The target is a DRBM domain-containing protein from the mimosoid clade.

Target sequence: MHKNRLQEHAQRFHMPRPIYQAVKSGLAHAPQYRSAVSVGGKSYTSENVFPNRGASEQDVAKLALKHLTTGVKDEGLSLILEGSTSFKSILNDYAKKMNLEITYNTVPQEGRAGFESSLNFNGKHYIGDPRKTKNEAEQSAACAAVLSNLESFSV

Starting binder sequence: SEEEEEAIEMFEEALKTMKKAIKEKDKSQFLYYLLEFIFLMQNVKISEEIQEEFKEEMEELLEEFKEVFN

Computed backbone of the complex, before any changes:
Amino acid sequence: MHKNRLQEHAQRFHMPRPIYQAVKSGLAHAPQYRSAVSVGGKSYTSENVFPNRGASEQDVAKLALKHLTTGVKDEGLSLILEGSTSFKSILNDYAKKMNLEITYNTVPQEGRAGFESSLNFNGKHYIGDPRKTKNEAEQSAACAAVLSNLESFSV
Amino acid sequence: SEEEEEAIEMFEEALKTMKKAIKEKDKSQFLYYLLEFIFLMQNVKISEEIQEEFKEEMEELLEEFKEVFN
Repeated sequence: MHKNRLQEHAQRFHMPRPIYQAVKSGLAHAPQYRSAVSVGGKSYTSENVFPNRGASEQDVAKLALKHLTTGVKDEGLSLILEGSTSFKSILNDYAKKMNLEITYNTVPQEGRAGFESSLNFNGKHYIGDPRKTKNEAEQSAACAAVLSNLESFSV
Repeated sequence: SEEEEEAIEMFEEALKTMKKAIKEKDKSQFLYYLLEFIFLMQNVKISEEIQEEFKEEMEELLEEFKEVFN
């Protein structure tokens, strides 16, 4: 349930509890509800109307959760993934299983010690951060690809 | 439809495997099947309502993953 997940998110990140407000319109026998939620210092308003208050509150909670997790998920997940995961191995194994194109282009940095890698994966292009070794640069590019795909999933 | 039922089973199996990876603390297995889930979403036709339900389950698993491996 989106409302429960939004409350858990707020608790985890030390935010005040989400506060919902619903506006009822229409006729008494055919009501239309539109809700807003205040959380994380921001207010979100549903773009849809619903025949009952509960449905409208679930919709706006979903909207708020998408907005909050897109930004926060990237930061927290990036730290977890970069710390101890072999992104290059995971992405290469998956690409092999699914017959997806995967090609790294790793070059020395102009005028500096170190390398920069770009990655073509499944028809998209990703650029990693500069690193001291070719392998580390390729890991950074693979990390960028994984994080980008997770961001598009959450939207 | 029969095709939609088969697709649902593929998504359910991917989610089951990711839950197992969390219990076993296997970060790489979780991420591998997370990628598979994402590409299934991009390449398999299921109703938008069912698709949204699977996305919600995956998002809950991602939060659990962050808690276990944080």

All structures and binding outcomes described here are computed, not measured.

## Design 1

S28N/E36H/E56L greatly improves predicted binding over the starting binder and becomes the incumbent. On the binder's second helix, Asn28 and His36 preserve packing against target Ile90 and Tyr94 while adding hydrogen bonds to Ser86 and Tyr94, respectively. Leu56, on the third helix, only grazes target Arg5. The new hydrogen bonds may explain the gain, although no mutation is tested alone.

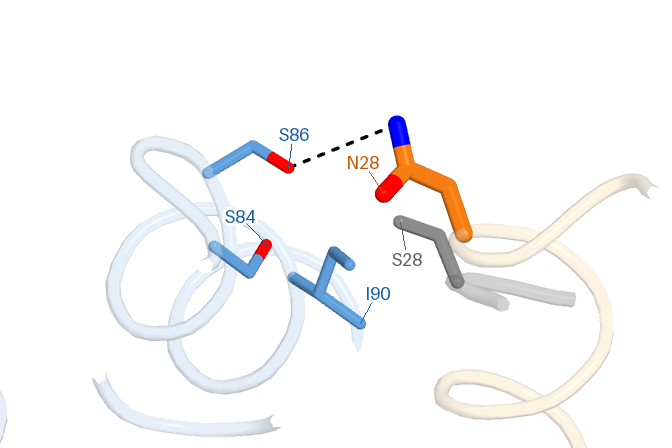
S28N beside target Ser84, Ser86 and Ile90, with the old side chain in gray, the new one in orange and target residues in blue. These views use one predicted model apiece and draw its polar contacts as dashes; the discussion ignores those that don't recur across predictions.

## Design 2

With F39Y/K55R/F69L, predicted binding is reduced. Tyr39, on the second helix, retains the phenylalanine's contacts with target Tyr94, Met98 and Leu100, but brings a hydroxyl into this largely nonpolar patch. On the third helix, Arg55 loses lysine's hydrogen bond to the backbone of target Phe153, while Leu69 packs more closely against Ile80. These modest changes leave the cause unclear.

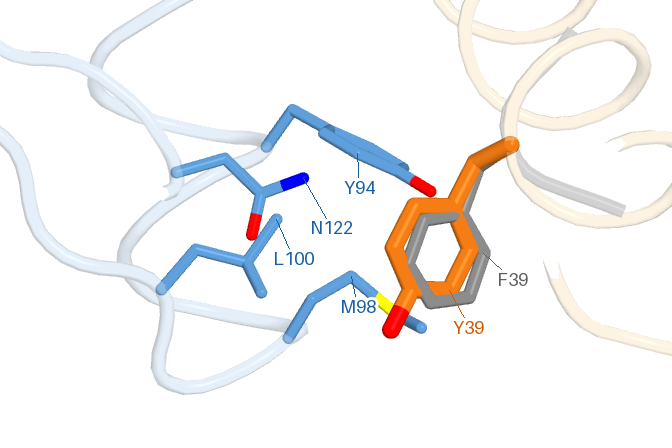
F39Y with target Tyr94, Met98, Leu100 and Asn122.

## Design 3

L35T/I38R/N70L also reduces predicted binding. On the second helix, Thr35 gives up leucine's contacts with target Ile90 and Leu91, keeping Tyr94 and reaching Phe121, and Arg38 loses isoleucine's contact with Leu150. The binder shifts, and its terminal Leu70 settles against target Leu77 and Ile80. Polar and charged side chains probably suit the hydrophobic center of the site poorly.

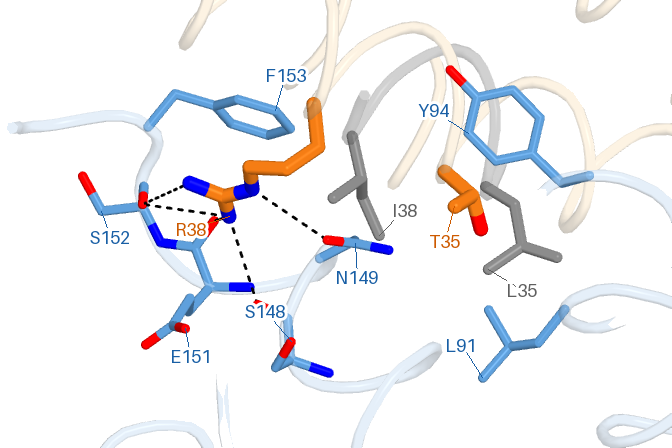
L35T/I38R near target Leu91, Tyr94, Asn149 and Phe153.

## Design 4

Predicted binding is reduced by F39I/Q42D/N43Y. Ile39 touches target Tyr94 and Phe121 but no longer reaches Met98 or Leu100. A turn further along the helix, the shorter Asp42 loses glutamine's hydrogen bond to target Asn149. Tyr43 forms a new one with target Asn122, which apparently does not compensate.

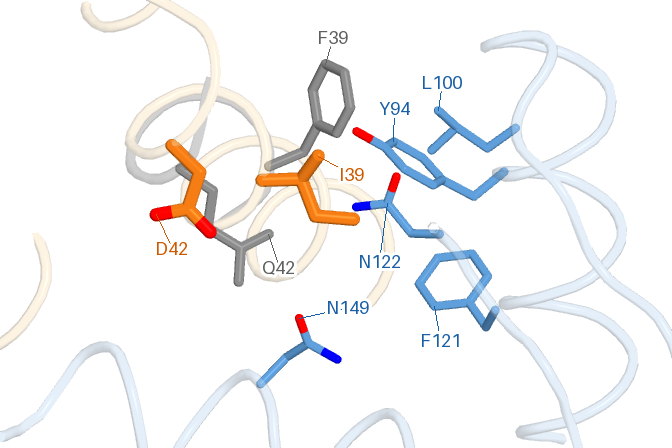
F39I/Q42D with target Tyr94, Leu100, Phe121, Asn122 and Asn149.

## Design 5

Q42N/L56A/K66R sharply reduces predicted binding. Asn42, like aspartate before it, seems too short to hydrogen-bond with target Asn149. Ala56 gives up a marginal contact with target Arg5. Near the end of the third helix, Arg66 only brushes target Gly76, whereas lysine lay against Leu77 and Ile80. Losses at both ends of the interface may add up.

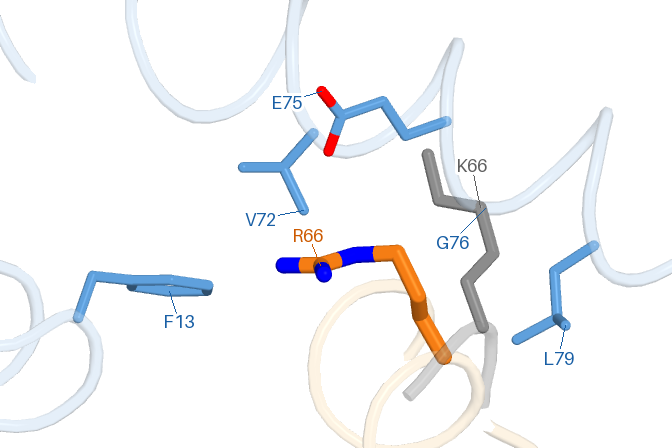
K66R near target Val72, Glu75, Gly76 and Leu79.

## Design 6

For K27V/F39M, predicted binding is reduced. Position 27, early in the second helix, barely meets the target with either side chain. Met39 keeps target Tyr94 but loses Met98 and Leu100, and binder Met58 and Leu62 come away from target Leu150. Together with Designs 2 and 4, this suggests that the patch prefers a fully nonpolar aromatic ring at position 39.

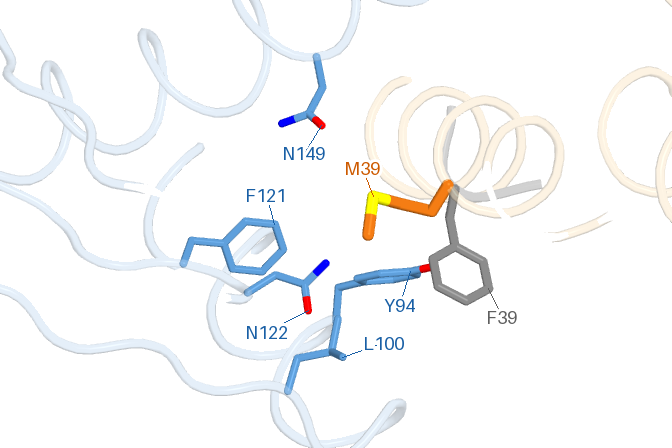
F39M with target Tyr94, Leu100 and Phe121.

## Design 7

L31Y/E63I/F65G causes a large reduction in predicted binding. Gly65 removes the ring that covered target Leu77 and Ile80, and glycine also tends to destabilize helices. On the second helix, the bulkier Tyr31 keeps target Phe87 but trades Leu81 and Ile90 for Leu79, Ile80 and Thr85. The binder shifts, and its Asn28 loses hold of the target. Ile63 gains packing against target Phe13 and Val72, apparently too little to offset this.

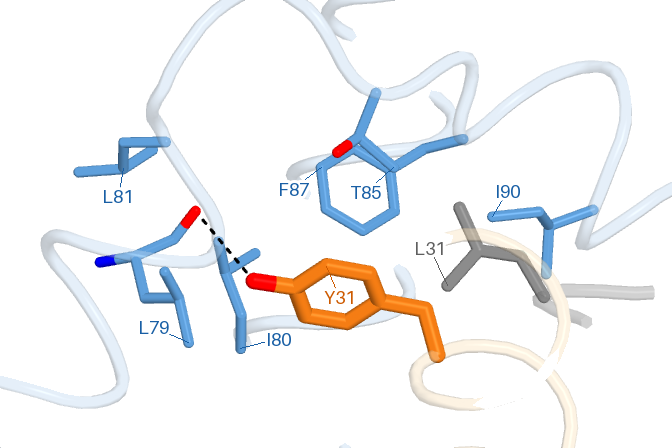
L31Y among target Leu79, Ile80, Leu81, Thr85, Phe87 and Ile90.

## Design 8

Predicted binding is strongly reduced with Y32M/E59Y. On the second helix, tyrosine rested against target Ile90 and Tyr94, which Met32 merely skims. On the third, Tyr59 replaces a loosely engaged glutamate, packing against target Thr69 and Phe153 and hydrogen-bonding to the latter's backbone. Binder Leu31 and Leu35 meanwhile lose target Phe87 and Ile90, respectively, so the added contacts may come at the expense of central packing.

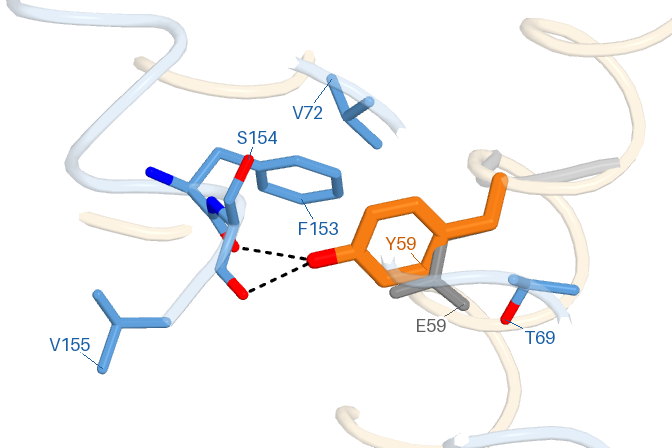
E59Y near target Thr69, Val72 and Phe153.

## Design 9

N28S/L35M/F65I greatly reduces predicted binding. Returning to Ser28 removes the hydrogen bond to target Ser86. Met35 reaches target Leu91 and Val146 but leaves Ile90 and Tyr94, while Ile65 retains Ile80 and exchanges Leu77 for Gly76. The binder shifts, and its Leu62 loses target Leu77 and Leu150. Both replacements at 35 and 65 are hydrophobic, suggesting that shape matters as well.

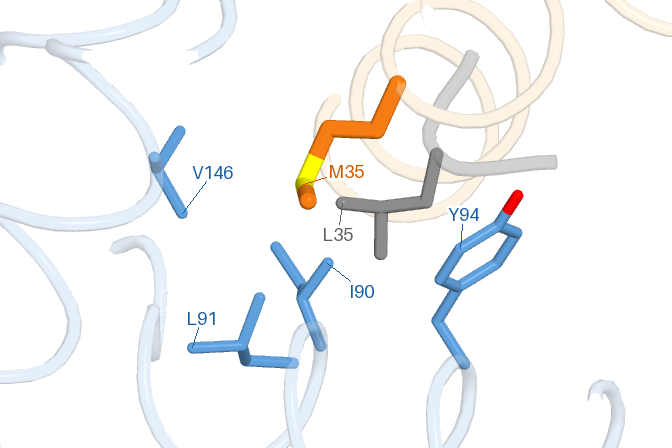
L35M with target Ile90, Leu91, Tyr94 and Val146.

## Design 10

With L31A/L34F, predicted binding is again much reduced. Ala31 is too small to maintain leucine's packing against target Leu81, Phe87 and Ile90. One turn away, Phe34 adds target Leu77 and Val146 to the existing Leu150 contact, but binder Leu35 and Ile38 each lose a hydrophobic partner. Extra bulk at 34 does not appear to replace what is removed at 31.

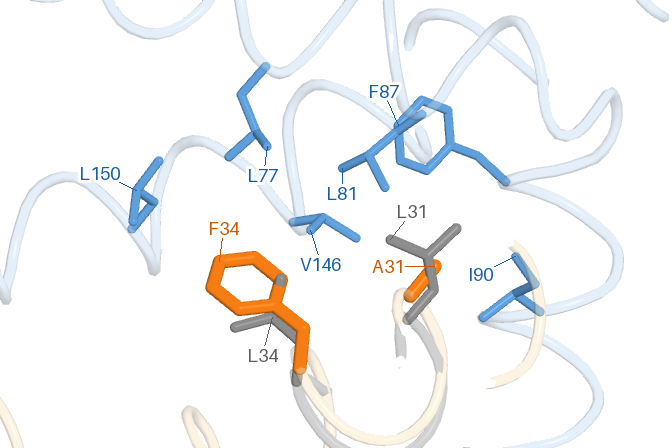
L31A/L34F among target Leu77, Leu81, Phe87, Ile90, Val146 and Leu150.

## Design 11

L34I/L62Y/F65M markedly reduces predicted binding. Ile34 preserves the contact with target Leu150, but the third helix loses much of its grip as the binder shifts. Tyr62 meets target Asp74 instead of Lys73, Leu77 and Leu150, and Met65 makes no lasting contact. Neither now covers target Leu77, a plausible source of the loss.

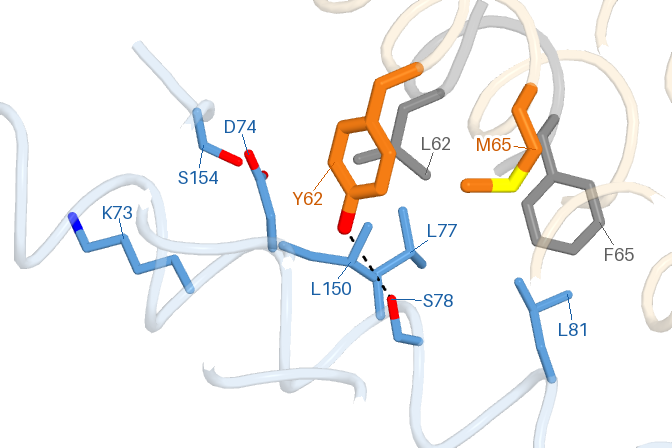
L62Y/F65M near target Lys73, Asp74, Leu77 and Leu150.

## Design 12

Y32L/L62E reduces predicted binding severely. No reliable binding arrangement emerges, so only the old contacts offer clues. Leu32 removes the ring beside target Ile90 and Tyr94, and Glu62 puts a charge where leucine met target Leu77 and Leu150, which is likely to be costly.

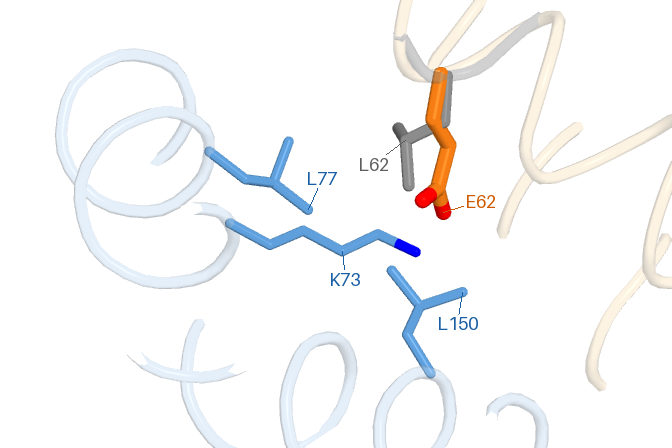
L62E, placed on the earlier design's pose, with target Lys73, Leu77 and Leu150.

## Design 13

Predicted binding is heavily reduced by L31M/L62W/K66F. Here too, the binder's placement is uncertain. Met31 replaces the branched leucine beside target Phe87 and Ile90 with a flexible chain. Trp62 and Phe66 put large rings where leucine and lysine both touched target Leu77, and may crowd it.

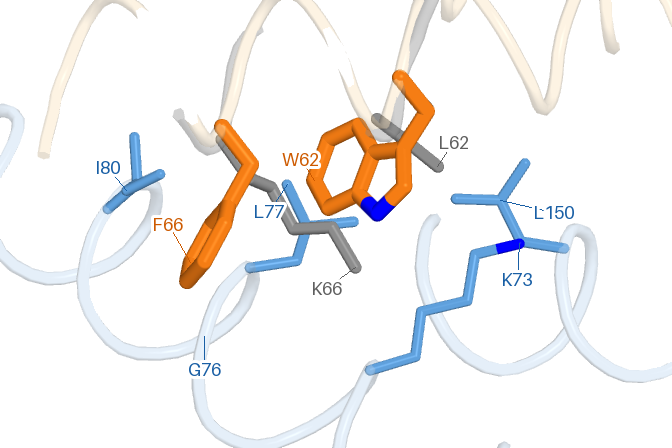
L62W/K66F, placed on the earlier design's pose, near target Lys73, Leu77, Ile80 and Leu150.

## Design 14

L35A/M41W/F65H brings another large reduction in predicted binding. The modelled complex is too uncertain to assign new contacts. Ala35 removes most of the side chain that met target Ile90, Leu91 and Tyr94, and His65 offers a more polar ring to Leu77 and Ile80. Trp41, on the second helix, adds bulk where methionine met target Phe153. Any of these could contribute.

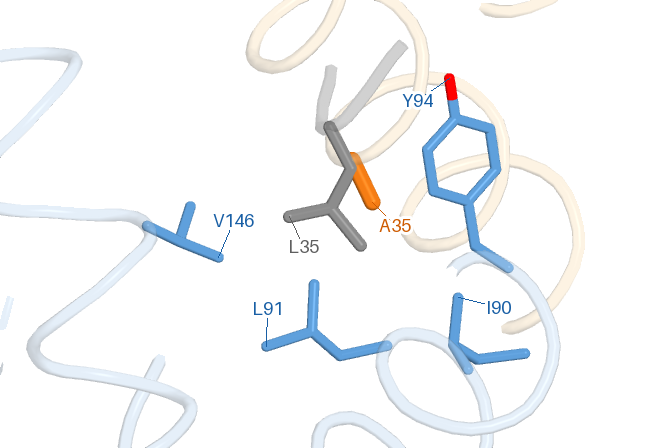
L35A with target Ile90, Leu91, Tyr94 and Val146.

## Design 15

K55I/E59I improves predicted binding and replaces Design 1 as the incumbent. Ile55 loses the backbone hydrogen bond to target Phe153 but still packs against that residue. Ile59 packs against target Thr69 and Val72, where glutamate made only glancing contacts nearby. Salt bridges also form from binder Glu52 to target Lys62 and Lys66, and from binder Glu57 to target Arg5. Compact nonpolar side chains seem to seat this helix better than the arginine and tyrosine tried earlier.

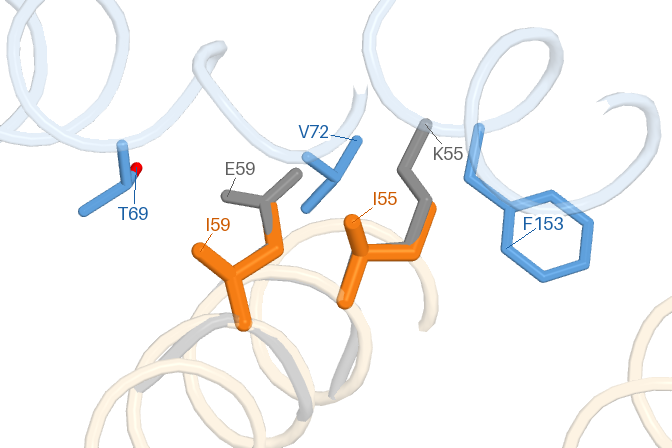
K55I/E59I with target Thr69, Val72 and Phe153.

## Design 16

E52G/E53Q/K66R leaves predicted binding essentially unchanged, and Design 15 remains the incumbent. Gly52 forfeits the salt bridges to target Lys62 and Lys66, and Gln53 loses contact with Met1. Binder Arg66 swaps a salt bridge with target Asp74 for one with Glu75 and hydrogen-bonds to the backbone of Val72. Gains and losses may cancel, and arginine at 66 is evidently tolerated in this setting, despite its presence in Design 5.

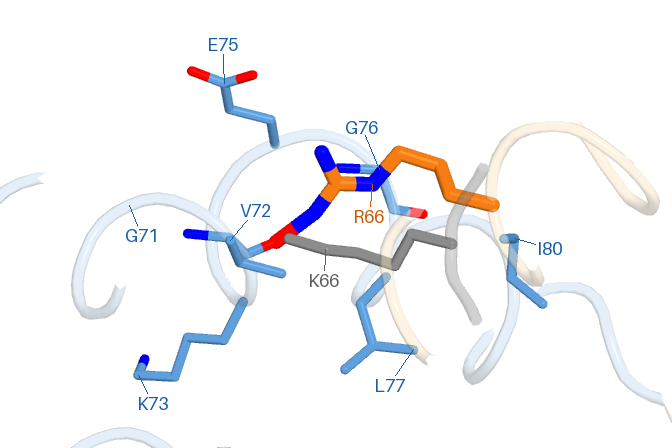
K66R near target Val72, Glu75, Gly76 and Ile80.

## Design 17

With Y32F/I38A/E49D, predicted binding is improved, giving a new incumbent. Phe32 keeps a ring against target Tyr94 and trades Ile90 for Asp93 and Lys97. Ala38 retains target Leu150 and Phe153 while releasing Val146 and Asn149. Early in the third helix, where glutamate had no steady partner, Asp49 touches target Met1 and makes a backbone hydrogen bond with Arg5. The binder shifts, and its Leu35 loses target Ile90 and Leu91. The smaller residue at 38 may permit a better overall fit, but its effect is not isolated.

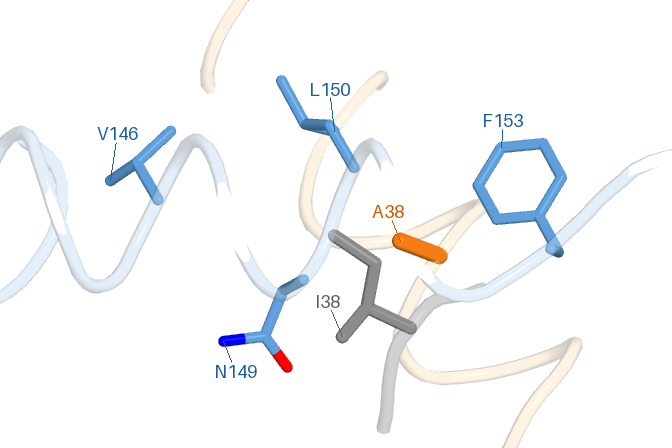
I38A with target Val146, Asn149, Leu150 and Phe153.

## Final design and target preferences

Design 17 is the best overall, with a confidently modelled interface and predicted binding greatly improved over the start. It carries S28N/E36H/E56L, K55I/E59I and Y32F/I38A/E49D.

Final binder sequence: SEEEEEAIEMFEEALKTMKKAIKEKDKNQFLFYLLHFAFLMQNVKISEDIQEEFILEMIELLEEFKEVFN

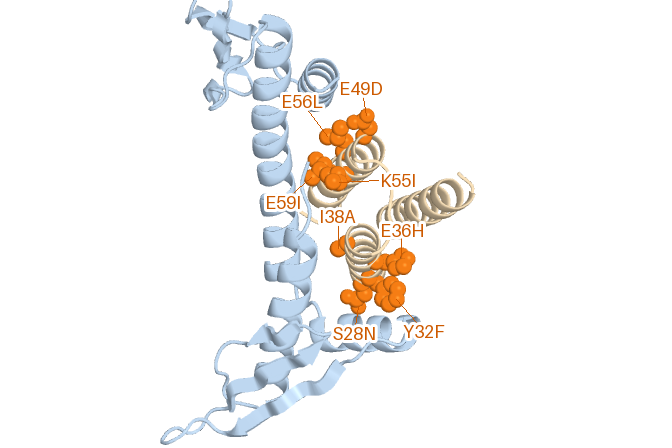
The final complex, with the target in pale blue, the binder in pale orange and side chains that differ from the start as orange spheres.

The predictions favor two helices presenting a closely fitted hydrophobic face, though every preference is inferred from combined mutations. On the binder's second helix, they favor Leu31 against target Phe87 and Ile90, and Leu34 against Leu150. Target Tyr94 is best surrounded by an aromatic ring at 32, Leu35, a hydrogen-bonding His36 and Phe39, which also covers Met98 and Leu100. Position 38 suits a nonpolar residue, even one as small as alanine, and joins binder Phe37 and Met41 around target Phe153. Position 42 appears to need glutamine's reach to target Asn149.

On the third helix, the predictions favor isoleucine at 55 and 59, facing target Phe153 and Thr69/Val72, along with Leu62 beside target Lys73 and Phe65 against Ile80. Acidic binder residues at 48, 52, 53 and 60 complement target Lys62, Arg5 and Arg12, although these peripheral salt bridges seem more replaceable than the hydrophobic packing.

The predictions argue against charge at binder positions 38 and 62, large rings at 31 and 62, nonaromatic residues at 32, a shorter side chain at 42, and replacing Leu35, Phe39 or Phe65, even with another hydrophobic residue.